Interviewer: The target is a DUF2188 domain-containing protein: MAVDDVETYCENGIWKTRWRHSTNPFAVGGEKERQVSQGATVASWYGVDHIITNPDGTTAEHNSYCDRRESDAS

The starting antibody Fv, numbered sequentially along each chain, is: VH: EVQLVQSGAEVKKPGSSVKVSCKASGGSFSKSVNSWVRQAPGQGLEWMGVIFPIISMTNYAQKFQGRVTITADESTSTAYMELSSLRSEDTAVYYCARWVYDADGPVYWGQGTLVTVSS VL: NFMLTQPHSVSESPGKTVTISCTRSSGSISRRYLQWYQQRPGSAPTTVIYEGSKRPSGVPDRFSGSIDSSSNSASLTISGLKTEDEADYYCQSRDASLKTAVFGGGTKLTVL

Predicted starting complex, target first:
Amino acid sequence: MAVDDVETYCENGIWKTRWRHSTNPFAVGGEKERQVSQGATVASWYGVDHIITNPDGTTAEHNSYCDRRESDAS
Amino acid sequence: EVQLVQSGAEVKKPGSSVKVSCKASGGSFSKSVNSWVRQAPGQGLEWMGVIFPIISMTNYAQKFQGRVTITADESTSTAYMELSSLRSEDTAVYYCARWVYDADGPVYWGQGTLVTVSS
Amino acid sequence: NFMLTQPHSVSESPGKTVTISCTRSSGSISRRYLQWYQQRPGSAPTTVIYEGSKRPSGVPDRFSGSIDSSSNSASLTISGLKTEDEADYYCQSRDASLKTAVFGGGTKLTVL
Repeated sequence: MAVDDVETYCENGIWKTRWRHSTNPFAVGGEKERQVSQGATVASWYGVDHIITNPDGTTAEHNSYCDRRESDAS
Repeated sequence: EVQLVQSGAEVKKPGSSVKVSCKASGGSFSKSVNSWVRQAPGQGLEWMGVIFPIISMTNYAQKFQGRVTITADESTSTAYMELSSLRSEDTAVYYCARWVYDADGPVYWGQGTLVTVSS
Repeated sequence: NFMLTQPHSVSESPGKTVTISCTRSSGSISRRYLQWYQQRPGSAPTTVIYEGSKRPSGVPDRFSGSIDSSSNSASLTISGLKTEDEADYYCQSRDASLKTAVFGGGTKLTVL
């Protein structure tokens, strides 16, 4: 993919943030709010989506920072 | 309220290194992105690189790859830019710039740090 | 990689209107990443427009920004020119890959 989205998720009780299609997180640890904040900052800077995933694997939030998303949301 | 204060001017010899600091006050460090930009005398602005301070993720301009290191220290709200193997053409004013994710505002600029490279 | 091209200099009389262009060489110009900076002689840059058209607090409404997708360009427009507007003006954007940021070459505005 030319552009990858950001995912904040919980694995074995530990909050992490990664590029959605990467196996390795680029940020690990701390409270959920800290990881969400870091994920949103990265996604906002690169203009991609930020997906926040519940510990049970369901999507809690899906935030878009992409110009094309504004067009698509109409 | 967001202020960026940089370290003082430096005079360096060719082949040495310089490390410029940029201390932020106000705003959330966890939501910030820090960039470094330089300006040679009489020249335009030149982007050097960026750091996401909390996760230490960096991206550098290709021109500076291998010579620049950008770091951050959350406990002091300070970002650093180190440039090695200095040459006379590295003489410039070095600026830090900060963007805060949800502050709904512009990029904020530091006052600049003059680095002079001369023998 | 792409370039942002600005006129080298522009001049106009006090009270008049000037427009400074910023044209992207490849890839589509993006409102989200488009910034304009003012740099008065001897001073650090300051932001006058962000996200293509938004003004920071304290920037007078005579400063405005726009995007023209058909010419792949952004414009900074300054109406009611004042002598204190004499400065260098830079546009900035980011690559579609988002690995680098690019500044325009800068435009020297002279207020005669």

Designer: All structures and effects on binding discussed here are computed, not measured.

Interviewer: What does VL R94Y do?

Designer: VL R94 rests against target W45 and hydrogen-bonds to its backbone. Tyrosine is predicted to impair binding, so the start remains our template, the best design so far. The variant cannot be placed reliably on the target, which leaves loss of that bond only a possible explanation.

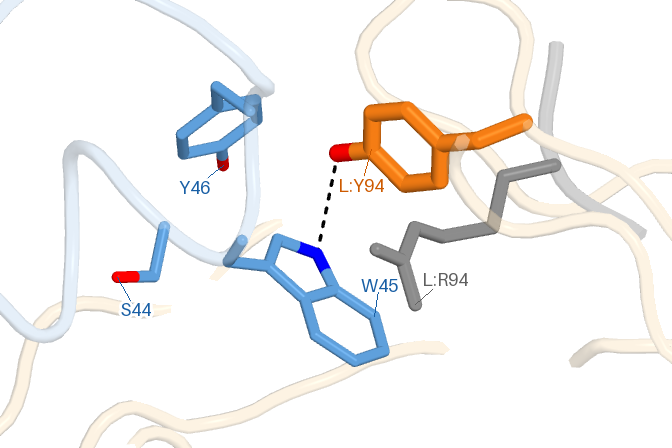
VL R94Y beside target S44, W45 and Y46, with the old side chain gray, the new one orange and target residues blue. The close-ups each come from a single predicted structure, whose polar contacts are dashed; the text goes by what most predictions agree on, which may be fewer bonds.

Interviewer: What about VL R32K with VL Y33V?

Designer: VL R32 contacts target Y65, and VL Y33 contacts target Y46 and G47, both through packing and hydrogen bonds to the backbone. The modelled interface improves greatly, and this becomes the template. The lysine only grazes target Y65, D67 and E70, while the valine sits against Y46. The VL R31 backbone gains a hydrogen bond to target D67, and VH E74 loses its salt bridge to target R34. Less bulk may let CDR-L1 settle better, but this trial cannot separate the changes.

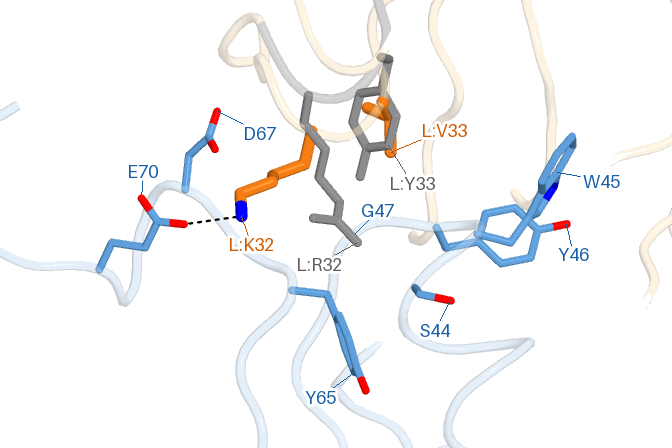
VL R32K and Y33V with target Y46, G47, Y65, D67 and E70.

Interviewer: How do VH Y101L and VL S97E fare?

Designer: VH Y101, in CDR-H3, covers target A40, T41, S44 and Y65, hydrogen-bonding to the last. VL S97 brushes target A2 and V3. Predicted binding is about the same, and the template stays. Leucine keeps only target A40, while glutamate meets target M1 and A2 and bonds to the A2 backbone. Gains may offset losses, or neither may matter much.

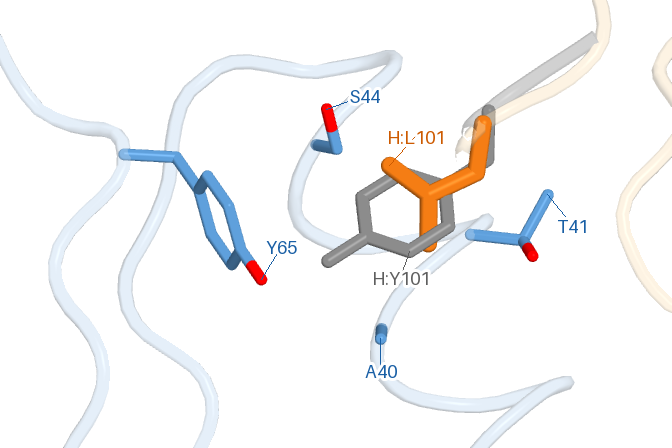
VH Y101L with target A40, T41, S44 and Y65.

Interviewer: And VH V107E with VL S30N?

Designer: VH V107 hardly reaches target W45, and VL S30 hydrogen-bonds to target D67. The pair is predicted to improve binding and is carried forward. Glutamate now lies against target W45. Asparagine bonds to the backbone of target G47 and D67 and contacts C66 and R68, so its amide plausibly ties two target loops together. Either change could supply the gain.

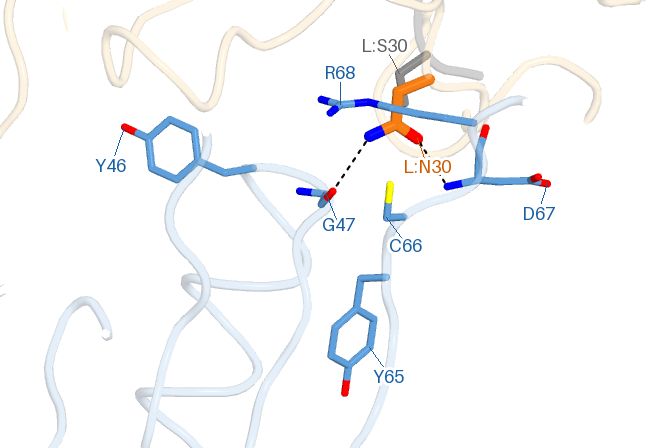
VL S30N with target G47, C66, D67 and R68.

Interviewer: What happens with VH V33Y?

Designer: This CDR-H1 valine sits against W45 on the target helix. The variant is a far poorer predicted binder and is dropped. Tyrosine reaches target T41 as well as W45, but the antibody docks differently, suggesting that the original arrangement has no room for the ring.

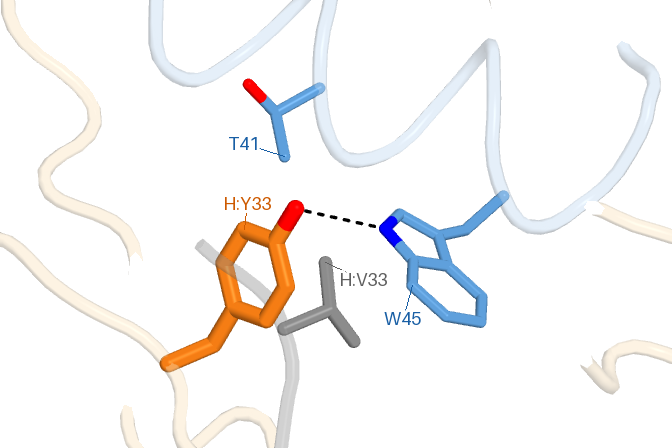
VH V33Y with target T41 and W45.

Interviewer: What comes of VH S32N with VH Y101F?

Designer: VH S32 skims target T41, while VH Y101 spans the helix and target Y65. The modelled interface deteriorates sharply, so neither change is kept. Asparagine has no stable contact, and phenylalanine holds target A40, T41 and S44 but loses Y65. The antibody shifts, taking VH I55 off target A27 and Q38. That displacement may be the cost, whichever change causes it.

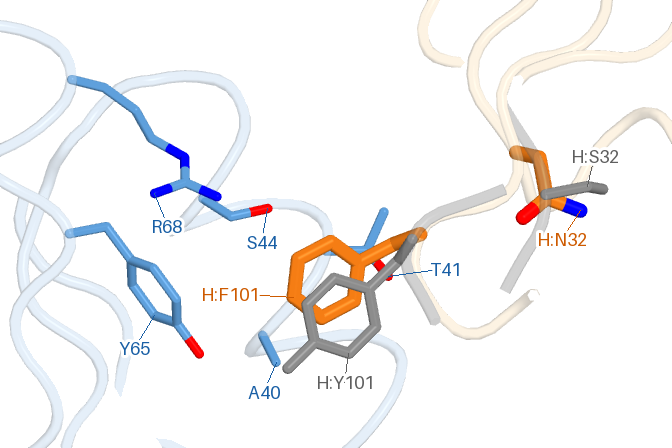
VH Y101F and S32N with target A40, T41, S44 and Y65.

Interviewer: How about VL K32L and VL T100I?

Designer: In the current template, VL K32 lies along target Y65, C66 and D67, and VL T100 just reaches target Y46. This variant is expected to be a weaker binder and is set aside. It docks differently, with leucine on target D67 and R68 and isoleucine making no lasting contact. Removing a positive charge beside the acidic D67 may contribute.

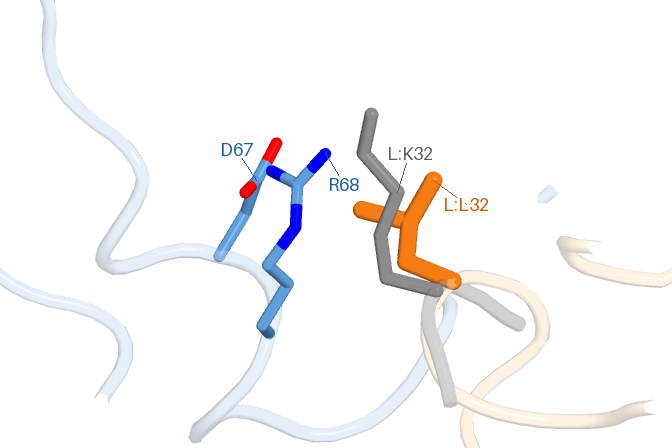
VL K32L near target D67 and R68, with the old binder overlaid on the new pose.

Interviewer: What if VH M57F accompanies VH Y101L?

Designer: VH M57, in CDR-H2, contacts target F26 and V42, and VH Y101 still spans the helix and target Y65. Together the changes are predicted to impair binding severely, so the template stands. In a shifted pose, phenylalanine merely brushes target W19 and Y46, leucine contacts target A40 and S44, and VH N59 loses its hydrogen bond to target Y46. Since the leucine is tolerated in its earlier pairing, I suspect the rigid ring fits less well than flexible methionine.

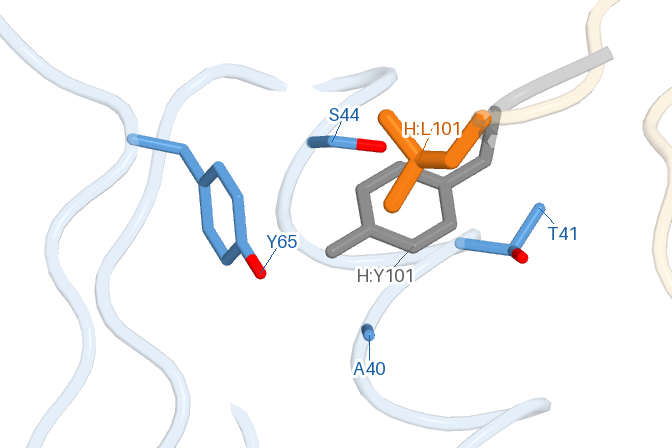
VH Y101L beside target A40, T41, S44 and Y65.

Interviewer: And VH V50S with VH E107D?

Designer: Both original residues press against target W45. The result is a poorer predicted binder, which is not kept. Serine scarcely reaches that tryptophan, aspartate has no steady contact, and the antibody shifts. Both replacements are smaller, so they probably leave the large indole ring less well covered.

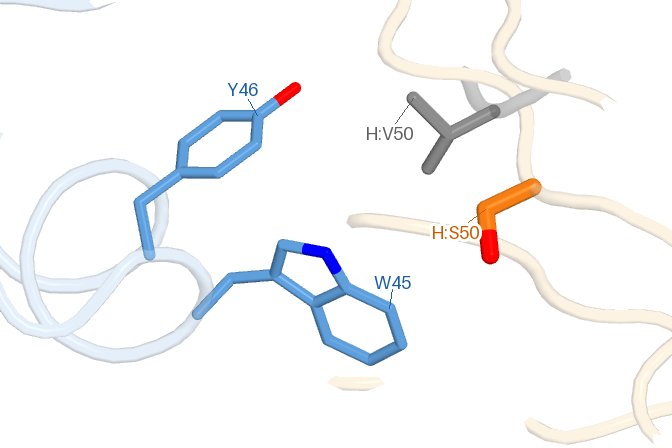
VH V50S with target W45 and Y46.

Interviewer: What does VH E107R do alone?

Designer: It replaces the glutamate lying against target W45. The modelled interface deteriorates greatly, and glutamate stays. Arginine finds no stable partner on the target, and as the pose shifts, CDR-H2 trades several contacts for others. Its extra length or reversed charge may unsettle the fit around W45.

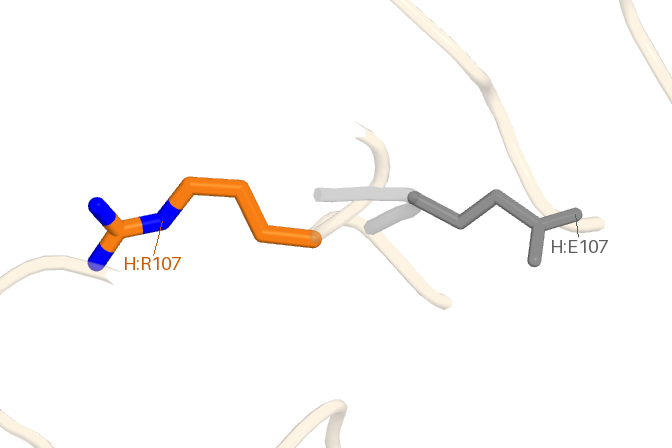
VH E107R with the old binder overlaid on the new pose and no target residue close enough to draw.

Interviewer: How does VH I55T fare?

Designer: VH I55 contacts target F26, A27 and Q38. Predicted binding is essentially unchanged, and the template keeps isoleucine. Threonine touches the same three residues. Both side chains branch at the beta carbon, so shape may count for more here than being wholly nonpolar.

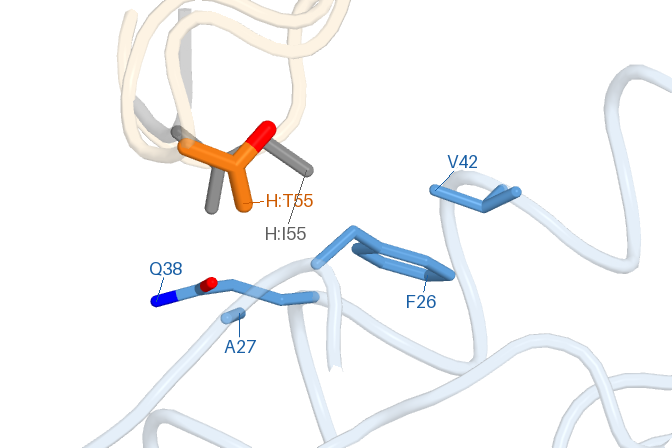
VH I55T with target F26, A27, Q38 and V42.

Interviewer: What about VH F29I with VH E107D?

Designer: VH F29 has no steady target contact, whereas VH E107 leans on target W45. The variant is expected to be a much weaker binder and is discarded. Neither new residue holds the target, and a shift pulls VH I54 and I55 off target Q38. Aspartate again seems too short for W45, though losing the phenylalanine could also disturb the shape of CDR-H1.

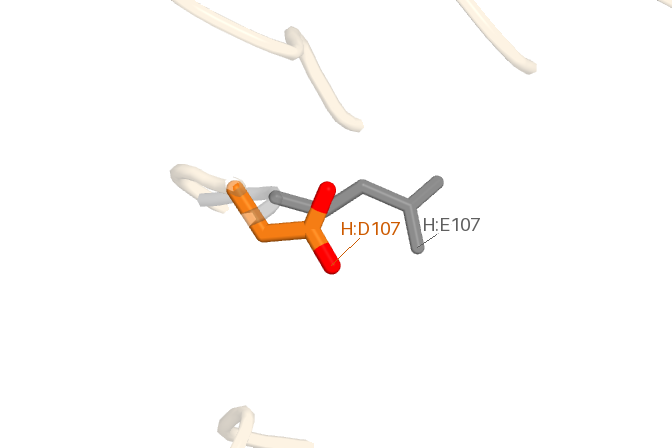
VH E107D with the old binder superposed on the new pose and no target residue near enough to show.

Interviewer: What happens with VL K32R?

Designer: The lysine lies along target Y65, C66 and D67. Restoring the starting arginine gives a better predicted binder, which becomes the template. It touches the same residues, so the contacts alone do not explain the gain. Its broad, charged guanidinium group may suit the aromatic and acidic neighbors. This also hints that VL Y33V drives the earlier paired improvement, although the surrounding sequence now differs.

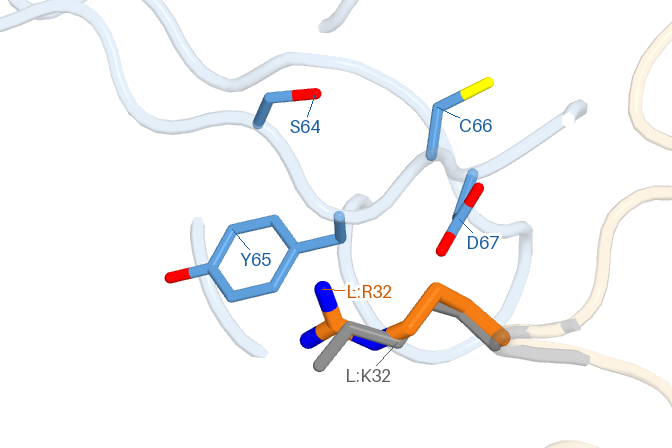
VL K32R with target S64, Y65, C66 and D67.

Interviewer: And VH K31I?

Designer: VH K31 makes only glancing contact with target S37 and T41. The change is predicted to impair binding greatly and is not adopted. Isoleucine settles on target Q38, while VH I55 leaves target A27 and Q38 and VH M57 leaves target F26. A nonpolar side chain at this polar edge may draw the antibody into a less favorable position.

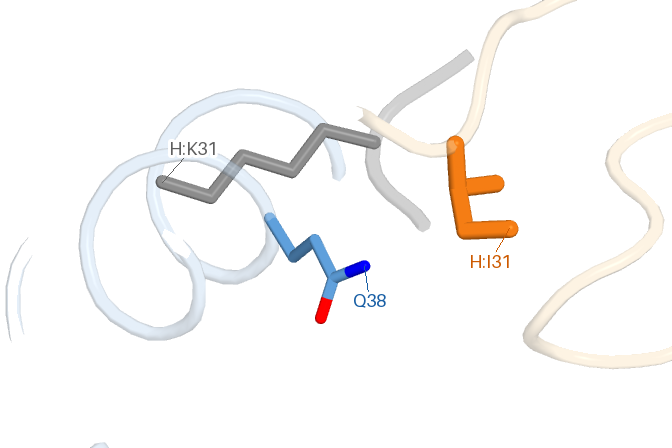
VH K31I near target Q38, with the old binder overlaid on the new pose.

Interviewer: What comes of pairing VH Y101F with VL T100I?

Designer: VH Y101 lies on the helix and hydrogen-bonds to target Y65, while VL T100 grazes target Y46. The modelled interface is about as good as before, so the template is retained. Phenylalanine keeps the packing without the bond, and isoleucine still only grazes Y46. The tyrosine hydroxyl therefore looks dispensable, and suspicion in the earlier pairings moves toward VH S32N and VL K32L.

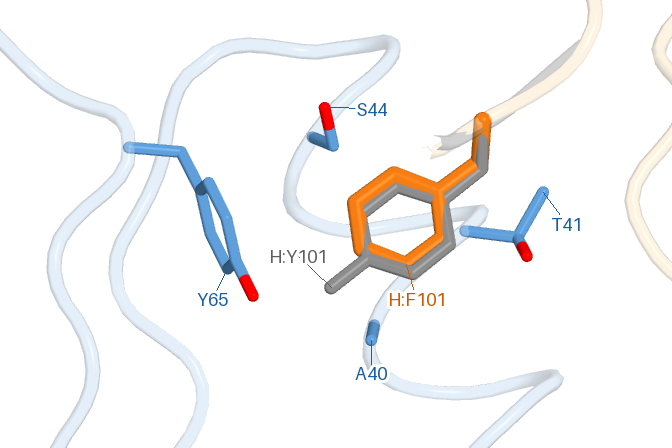
VH Y101F with target A40, T41, S44 and Y65.

Interviewer: How about VL A96Y?

Designer: This CDR-L3 alanine lightly touches target Y46 and V48. With tyrosine, the design is expected to be a weaker binder, so alanine stays. The ring contacts target V3, D4, Y46, V48 and R68, but VL S28 loses its backbone hydrogen bond to target R68 and VL N30 comes off target C66. The added bulk may gain its contacts at the expense of CDR-L1.

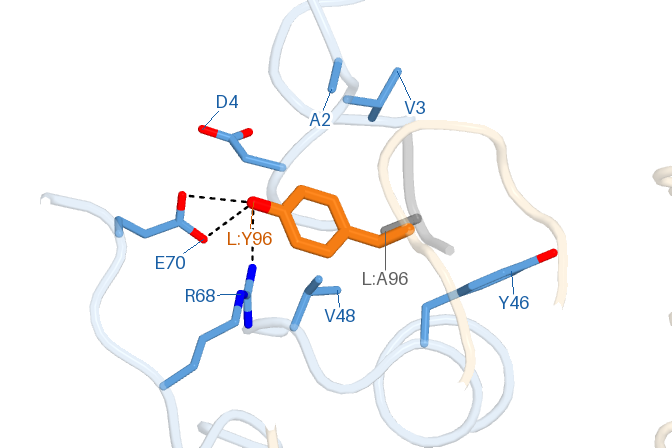
VL A96Y with target V3, D4, Y46, V48 and R68.

Interviewer: What do VL I29Q and VL N30Y do?

Designer: VL I29 brushes target D67 and R68. VL N30 bonds to the backbone of target G47 and D67 and contacts C66 and R68. The modelled interface deteriorates, and the template holds. Glutamine has no lasting contact, and tyrosine rests on target D67 and R68 without the asparagine's bonds. Losing that bridge is a likely cause, though the isoleucine may also support its own loop.

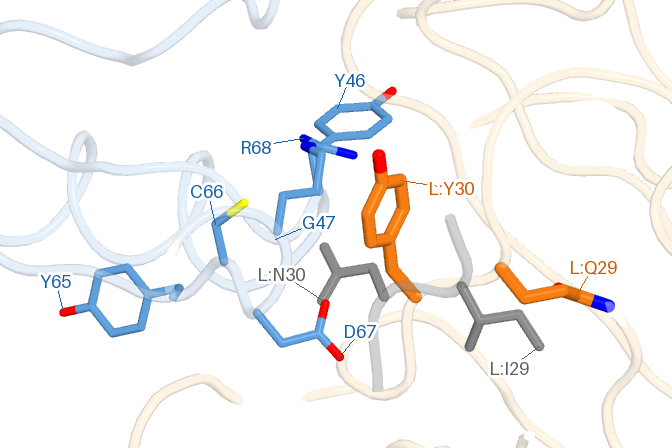
VL N30Y and I29Q with target G47, C66, D67 and R68.

Interviewer: Which design comes out best overall?

Designer: The one carrying VH V107E, VL S30N and VL Y33V, with VL R32 restored. It is a far better predicted binder than the start, and its interface is modelled with confidence: VH: EVQLVQSGAEVKKPGSSVKVSCKASGGSFSKSVNSWVRQAPGQGLEWMGVIFPIISMTNYAQKFQGRVTITADESTSTAYMELSSLRSEDTAVYYCARWVYDADGPEYWGQGTLVTVSS VL: NFMLTQPHSVSESPGKTVTISCTRSSGSINRRVLQWYQQRPGSAPTTVIYEGSKRPSGVPDRFSGSIDSSSNSASLTISGLKTEDEADYYCQSRDASLKTAVFGGGTKLTVL

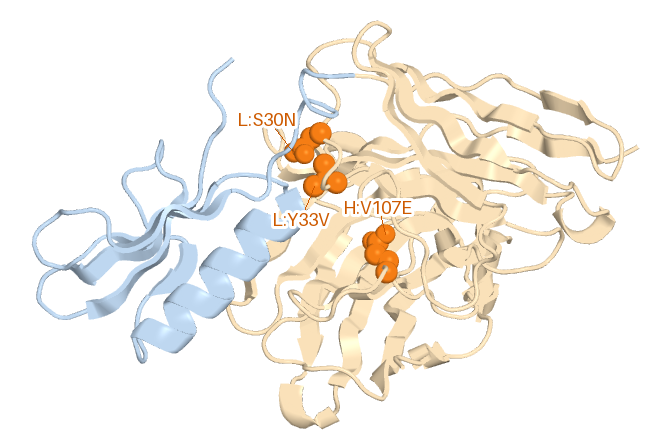
The whole final complex, with the target pale blue, the binder pale orange and side chains that differ from the start as orange spheres.

Interviewer: So what does this target want from a binder?

Designer: The predictions favor a close fit around target W45, made by compact valines at VH 33 and 50, the ring of VH W99, glutamate at VH 107, and VL R94 bonding to the backbone. Nearby, VH F52 and the flexible VH M57 cover the helix and target F26. VH 55 accepts isoleucine or threonine, and VH 101 appears to manage without a hydroxyl.

Along the target loops, they favor a small side chain at VL 33 against target Y46, asparagine at VL 30 linking target G47 and D67, and arginine at VL 32 beside target Y65 to D67.

They disfavor tyrosine at VH 33, VL 94 or VL 96, arginine at VH 107 and isoleucine at VH 31. Paired trials also caution against shrinking the side chains around target W45 or placing rings at VH 57 and VL 30. Extra contacts at one position tend not to help predicted binding when they displace the neighboring loops.